Designing a minibinder against a cytidylyltransferase surface

The site on this target, 2-C-methyl-D-erythritol 4-phosphate cytidylyltransferase from a Syntrophomonadaceae bacterium, mixes oily side chains with charged ones and exposed backbone. A binder must cover the nonpolar patches without stripping water from polar groups that it cannot then satisfy. All structures and outcomes here are computed, so every statement about binding is a prediction from a modelled interface, not a measurement.

The target sequence is: MDNNLRVVVAAAGSGRRMGSKVKKQYLLLDHKPILSYCIEVLENSPLVEKIIIVAHPQEVEYCKKEIAEKYGYQKVDQVVAGGPERQDSVYEGLKVLGSDTVWAAVQDGARPFLTAELLKNLFEAAVIYGAAIPGIMAGDTLKKIDQEGMVVQTLARSTIAAVQTPQVFDYHKLMSAYERALQDNFHATDDAALYEKYAGPVKVINGDPANIKITHPQDLLWAEAVINARKNHRV

The starting binder, a helical protein of 83 residues, is: DEIDEAIEELKSYLEEFEYMKENGVSKEEAKELFSEFAEAVVEFYEEFGPNLNDEEWEEFSRLVLSAKSIFYEIFEDIYEDEF

This is the structural model for those sequences.
Amino acid sequence: MDNNLRVVVAAAGSGRRMGSKVKKQYLLLDHKPILSYCIEVLENSPLVEKIIIVAHPQEVEYCKKEIAEKYGYQKVDQVVAGGPERQDSVYEGLKVLGSDTVWAAVQDGARPFLTAELLKNLFEAAVIYGAAIPGIMAGDTLKKIDQEGMVVQTLARSTIAAVQTPQVFDYHKLMSAYERALQDNFHATDDAALYEKYAGPVKVINGDPANIKITHPQDLLWAEAVINARKNHRV
Amino acid sequence: DEIDEAIEELKSYLEEFEYMKENGVSKEEAKELFSEFAEAVVEFYEEFGPNLNDEEWEEFSRLVLSAKSIFYEIFEDIYEDEF
Repeated sequence: MDNNLRVVVAAAGSGRRMGSKVKKQYLLLDHKPILSYCIEVLENSPLVEKIIIVAHPQEVEYCKKEIAEKYGYQKVDQVVAGGPERQDSVYEGLKVLGSDTVWAAVQDGARPFLTAELLKNLFEAAVIYGAAIPGIMAGDTLKKIDQEGMVVQTLARSTIAAVQTPQVFDYHKLMSAYERALQDNFHATDDAALYEKYAGPVKVINGDPANIKITHPQDLLWAEAVINARKNHRV
Repeated sequence: DEIDEAIEELKSYLEEFEYMKENGVSKEEAKELFSEFAEAVVEFYEEFGPNLNDEEWEEFSRLVLSAKSIFYEIFEDIYEDEF
């Protein structure tokens, strides 16, 4: 199982909701960029052979220098330019993984709290089921509504997951799903949606409530708390 | 039994967070308590996460999400520093 996973890290987002002069993935948490946290876990994983970072087109050289070179990440093979949307950006990364790829993972660069154990569990599940993603319980009651905004159904929480990354897939099936989605002009918010539509079933395993995506300024305060907590437990 | 005890510890933090929300404690005190909670969450996941049954997993997730929601309410004015 060692050295069988290739990873695309999506870091091409242009969001500035964090109120900073730099993009959120380059903001520092405890003296390291948010983006570096997940890459460090991937770099040190015996499962991971190769990492492709997909950066905003104007940030490719910055990311090469300030992330890959500065921290000496040996498994980062390329930093490539993304597209207009996340789906386009991930596709650019998948195209450069190499046609001999067997297992591919897609990781949001704004999720700094990936753990080695979560990655291992996802990979093992993907080998069994073809595709595996992490999920946590939805926080609020969810309603299905019609076009007029009337409630059609209250959804059972036990059957609903709020999904995270990494998302791990059979590479060729995922690539085929992406190519099919382009032909159909089908757009989705995560990689599993493409896979489930065009390739096959997707297994959800237990995620990690601490594995948040940094999207709002308040997330930085929570992230600082998690970082400090993990320092107390690292050897 | 160990999992039940650890879940009760997490619940005690949630009770303290509710008290802080209702009574308006200092942000420094709130950050300290949330840091302690974050440590408890990290320890709980590392020790018990792989072995949780569905009911335990739901309770753990609910506690973390509830605490996070309260944390965001206490620190709601963060946006004021950006405008």

At the outset, the model cannot place this binder reliably on the target. Each mutant is compared with the parent sequence, meaning the best design so far.

1. Q: Can S35T be regarded as beneficial for engaging the target? A: No, it is predicted to be inconsequential. Threonine keeps the hydroxyl of Ser35, in the binder's second helix, and adds a methyl group. Neither version docks convincingly, so there are no contacts to compare, and the parent sequence stands.

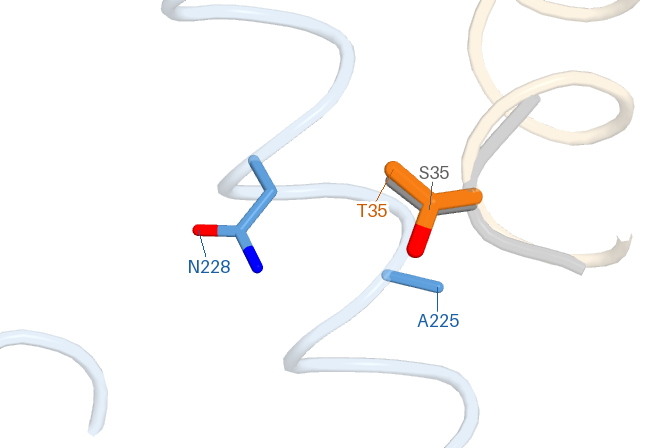
S35T near target Ala225 and Asn228, with the old side chain gray, the new one orange and target residues blue. Throughout, dashed lines are the polar contacts of just the one model drawn; some don't hold up in repeat predictions, and the text doesn't count them.

2. Q: Do A38M, V64S and L65K together make this a better binder? A: No, a worse one in the prediction. They enlarge a side chain in the second helix and make two nonpolar positions in the third helix polar. The placement remains uncertain, so contacts cannot explain the decline, and no single mutation can be blamed. All are dropped.

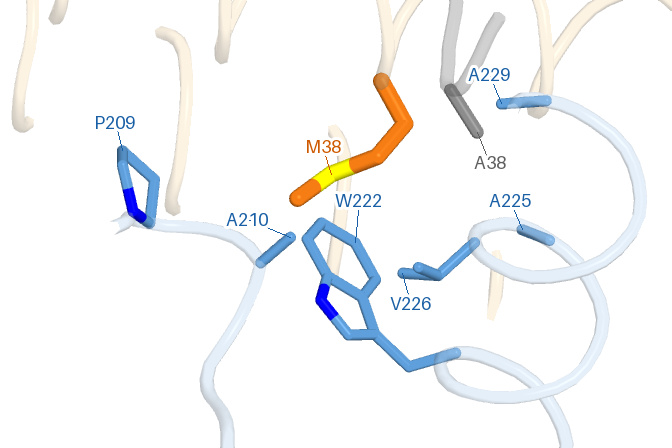
A38M with target Pro209, Ala210, Trp222, Ala225, Val226 and Ala229.

3. Q: Does the F34M mutant have more or less affinity than the parent sequence? A: It is predicted to have more. The binder now takes up a defined position, with Met34 of its second helix lying against target Leu221, Trp222 and Ala225. A flexible methionine may fit this nonpolar helical face more easily than a rigid phenyl ring. F34M is carried forward.

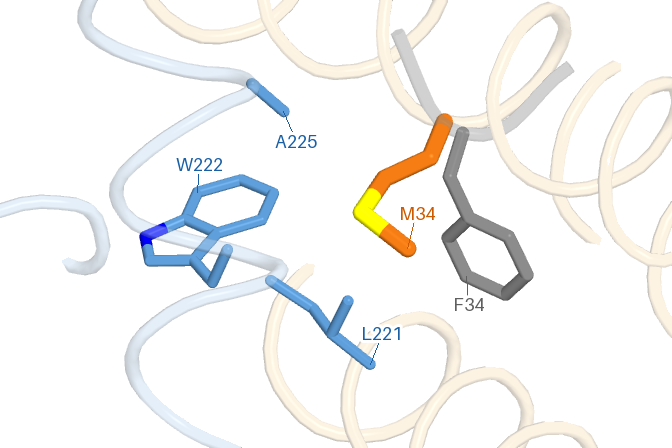
F34M with target Leu221, Trp222 and Ala225.

4. Q: How would you characterise the impact of F75M on the bound state? A: The modelled bound state is essentially unaltered. Phe75, in the binder's third helix, rests against target Leu221, and methionine does the same, although binder Phe83 loses its contact with that leucine. Either nonpolar side chain seems adequate here. Phe75 stays.

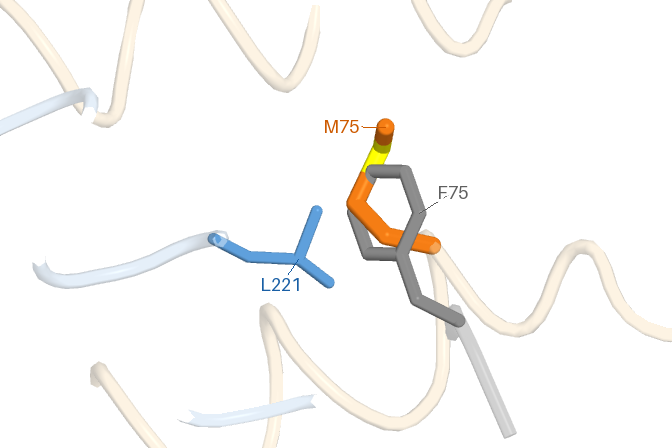
F75M with target Leu221.

5. Q: What's the binding verdict on K68R? A: Favorable, with stronger binding predicted. Lys68, in the third helix, only grazes target Ile212. Arginine hydrogen-bonds to the backbone of target Pro209 and lies against Trp222, which binder Tyr72 now also contacts. The charge is unchanged, so the gain probably comes from the flat guanidinium group, which suits both a backbone carbonyl and an aromatic ring. K68R is kept.

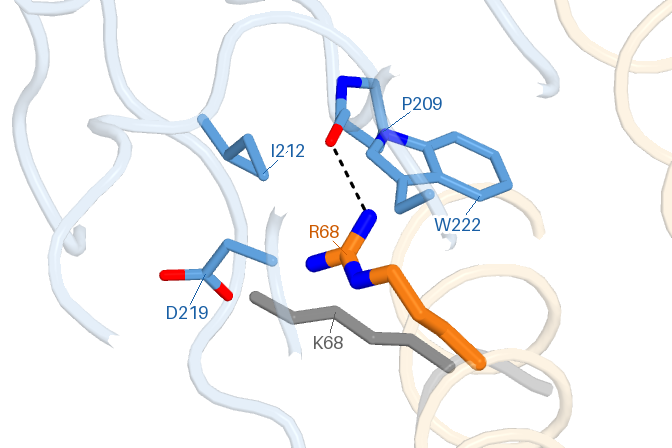
K68R with target Pro209, Ile212, Asp219 and Trp222.

6. Q: What verdict would you give E39G for binding the target? A: Favorable; computed binding goes up. Glu39, in the second helix, contacts target Ala229 and hydrogen-bonds to Asn232, whereas glycine merely brushes Ala229. Lost contacts do not explain a gain, though removing a large charged side chain might let the helices settle together more comfortably. E39G joins the parent sequence.

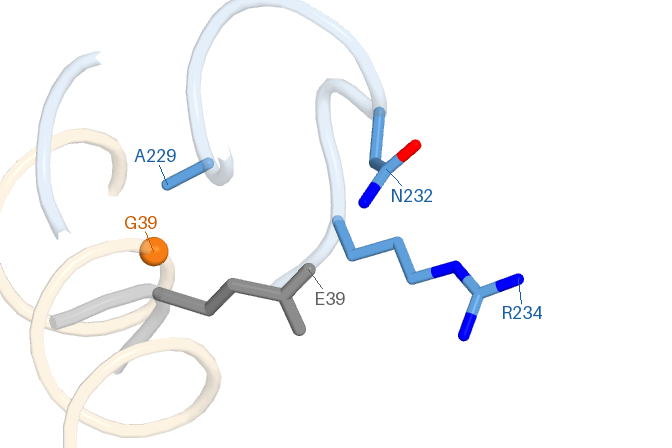
E39G with target Ala229, Asn232 and Arg234.

7. Q: Can F71Q be regarded as beneficial for engaging the target? A: No, it is predicted to be detrimental. Phe71, in the third helix, covers target Leu221, while glutamine only skims Trp222. Binder Met34 picks up Leu221, Leu65 meets target Ile136, and Arg68 trades its Pro209 hydrogen bond for a salt bridge with target Asp219. Binder Tyr45 and Gly49 also lose their hydrogen bonds to target Asn206. Losing the ring appears to shift the whole interface, and Phe71 is retained.

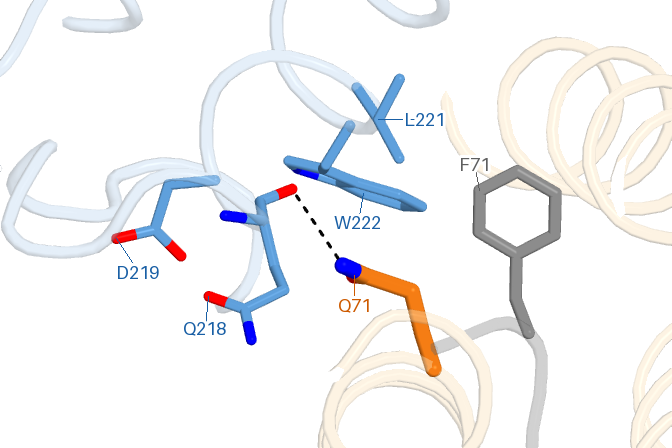
F71Q with target Gln218, Asp219, Leu221 and Trp222.

8. Q: Does Y13N make this a better binder? A: No, the model makes it a worse one. Neither residue at this first-helix position keeps in contact with the target, yet binder Phe71 leaves target Leu221 as Met34 moves onto it. The effect looks indirect, perhaps because Tyr13 supports the binder's own fold. The mutation is discarded.

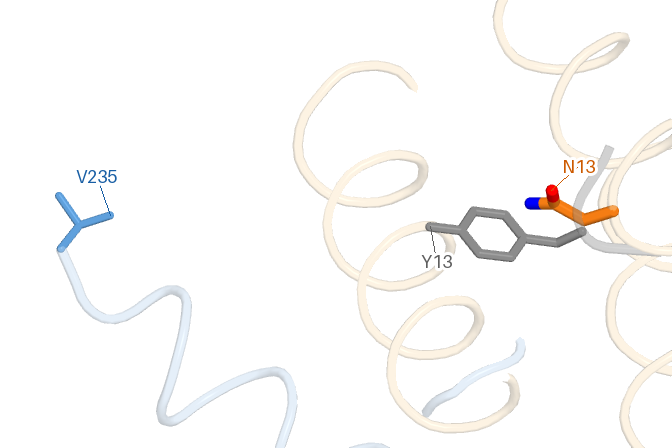
Y13N with target Val235.

9. Q: Does the W57N mutant have more or less affinity than the parent sequence? A: More, according to the prediction. Trp57, in the third helix, spreads over target Gly135, Ile136 and Asn206. Asparagine gives up the first two but stays against Asn206 and hydrogen-bonds to it. A small, matched amide seems to suit this polar spot better than a bulky indole. W57N is carried forward.

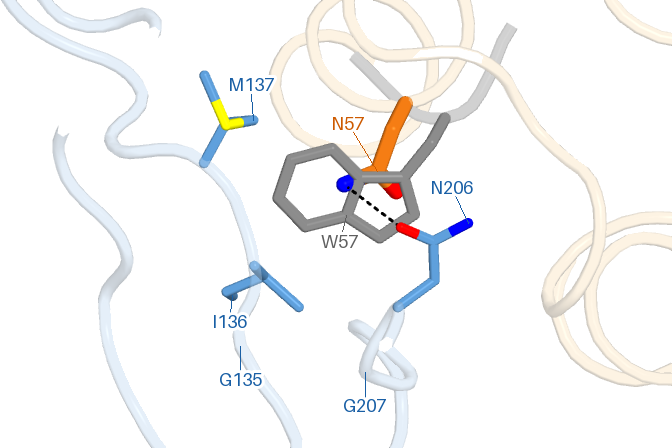
W57N with target Gly135, Ile136, Met137, Asn206 and Gly207.

10. Q: How would you characterise the joint impact of V42L, G49S and V64T on the bound state? A: The modelled bound state is stabilised. In the second helix, Val42 only just reaches target Ala210 and Val226, while the longer leucine sits firmly against Val226. In the following loop, Ser49 hydrogen-bonds to target Asn121, replacing the glycine's backbone bond to Asn206. Thr64 keeps valine's contact with target Pro209. Binder Tyr45 gains contact with target Glu117 and a hydrogen bond to Asn121, while Ser61 loses its bond to the backbone of target Met137. Closer nonpolar fit and new polar pairing may both help, but the credit cannot be divided. All three are kept.

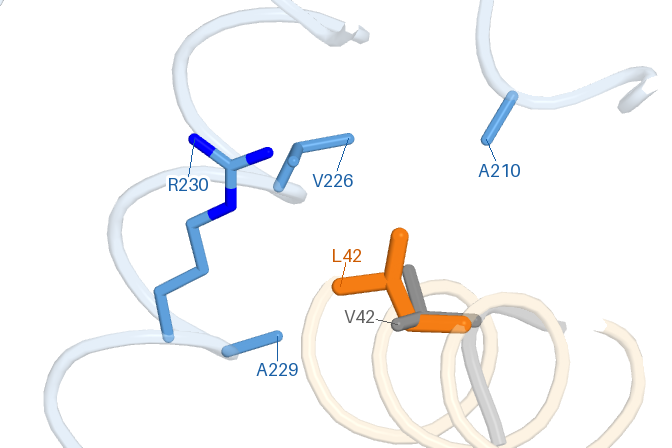
V42L with target Ala210, Val226, Ala229 and Arg230.

11. Q: What's the binding verdict on F60Y? A: Unfavorable, with weaker binding predicted. Both rings at this third-helix position rest on target Pro209, and tyrosine adds a hydrogen bond to Asp208. The contacts alone do not account for the loss; possibly the bond fails to repay the cost of taking water from the hydroxyl and carboxylate. Phe60 stays.

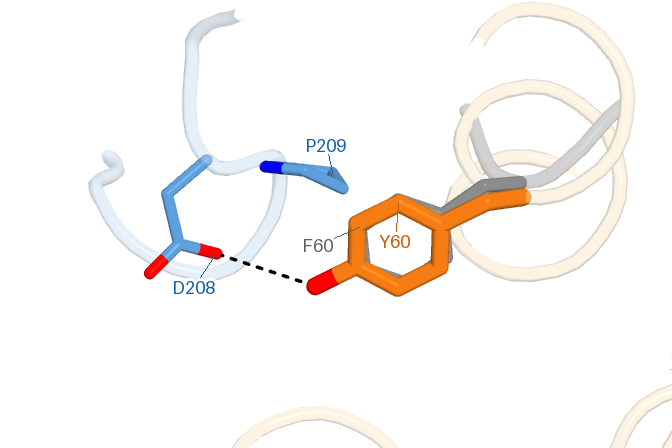
F60Y with target Asp208 and Pro209.

12. Q: What verdict would you give A40L, Y45F and E46R together? A: Neutral; computed binding is about flat. All lie in the second helix, where position 40 stays clear of the target and position 46 only grazes target Glu117 with either charge. Phe45 preserves tyrosine's contacts with target Leu118, Gly207 and Asp208, but loses Glu117 and the hydrogen bonds to Asn121 and the Asn206 backbone. Binder Ser35 gains a bond to the backbone of target Ala225. The Tyr45 hydroxyl may be dispensable, although the other changes could mask a cost. The parent sequence stands.

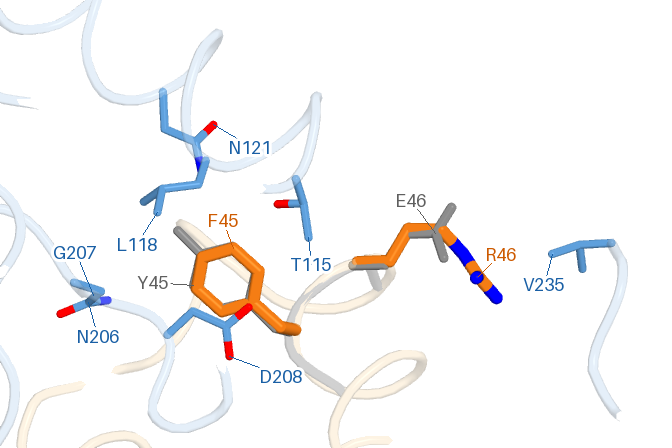
Y45F and E46R with target Thr115, Leu118, Asn121, Asn206, Gly207 and Asp208.

13. Q: Can S49Y be regarded as beneficial for engaging the target? A: No, it is expected to be detrimental. Tyrosine in this binder loop leans on target Asn121 and Asn206, but serine's hydrogen bond to Asn121 disappears, as does that of Tyr45. A new contact between binder Glu43 and target His233 does not compensate. The large ring probably crowds a polar corner, and Ser49 is retained.

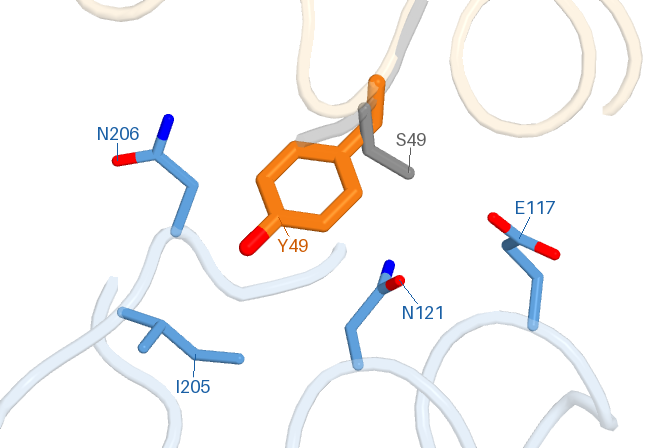
S49Y with target Glu117, Asn121, Ile205 and Asn206.

14. Q: Does Y45E make this a better binder? A: No, a far worse one in the prediction. Glutamate gives up the ring's contacts with target Glu117, Leu118 and Gly207 and both of tyrosine's hydrogen bonds, and it puts a negative charge beside target Asp208. Binder Ser49 loses Asn121 too. A new bond to the backbone of target Ala210 and a contact between binder Leu65 and target Ile136 are no rescue. Since the mutant containing Phe45 holds up, ring loss and charge repulsion are the likely causes. Tyr45 stays.

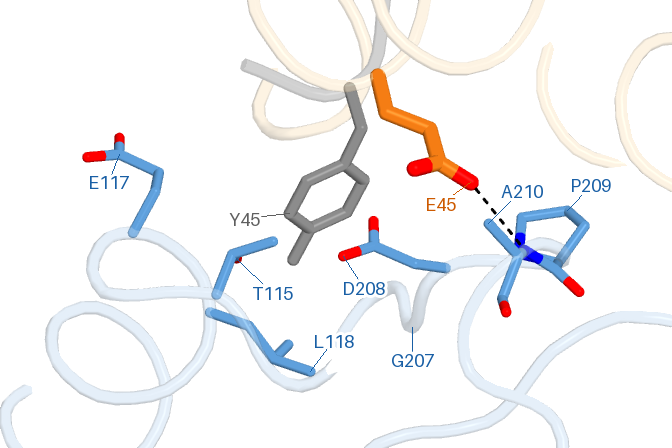
Y45E with target Glu117, Leu118, Gly207, Asp208, Pro209 and Ala210.

15. Q: Does the F71S mutant have more or less affinity than the parent sequence? A: It is predicted to retain less. Serine loses phenylalanine's contact with target Leu221 and finds no lasting replacement, although binder Met34 again moves onto that leucine. As with glutamine, a polar side chain seems a poor substitute for the ring. The mutation is dropped.

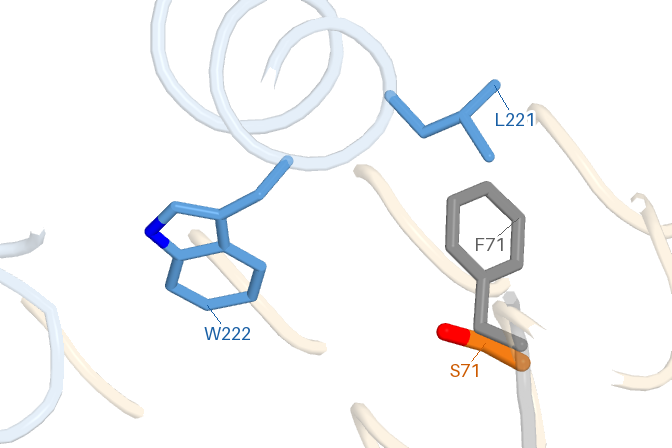
F71S with target Leu221 and Trp222.

The best design overall is mutant 10, which carries F34M, E39G, V42L, G49S, W57N, V64T and K68R. It is predicted to bind far better than the start, with a confidently modelled interface.

Its sequence is: DEIDEAIEELKSYLEEFEYMKENGVSKEEAKELMSEFAGAVLEFYEEFSPNLNDEENEEFSRLTLSARSIFYEIFEDIYEDEF

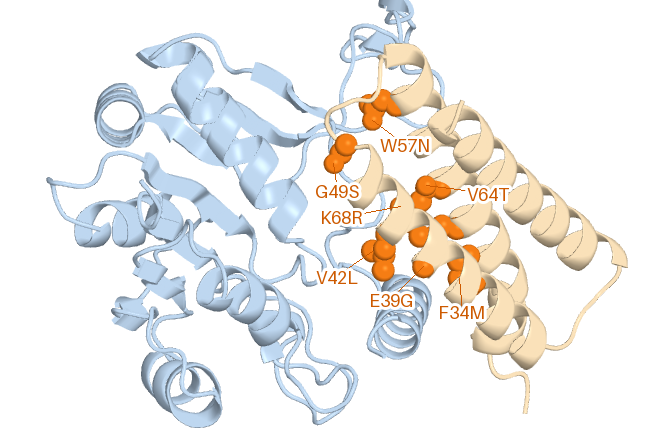
The final complex, with the target pale blue, the binder pale orange and side chains that differ from the start as orange spheres.

What does this target want from a binder? The predictions favor nonpolar cover for its helical face at Leu221, Trp222, Ala225 and Val226, supplied by binder Met34, Phe37, Ala38, Leu42, Phe71, Tyr72 and Phe75. Flexible methionine is preferred at 34, and phenylalanine over polar residues at 71, while 75 accepts either methionine or phenylalanine. Along the target loop from Asn206 to Pro209, they favor an aromatic ring at binder position 45, phenylalanine at 60, a small amide at 57 and an arginine at 68 that reaches both backbone and Trp222. At the edges, small residues do well: serine at 49 facing target Asn121, and glycine at 39 facing Ala229.

The predictions argue against negative charge at 45 beside target Asp208, bulky rings at 49 or 57, a hydroxyl on the ring at 60, and asparagine in place of Tyr13, even though it makes no lasting target contact. An added hydrogen bond does not by itself promise a better design.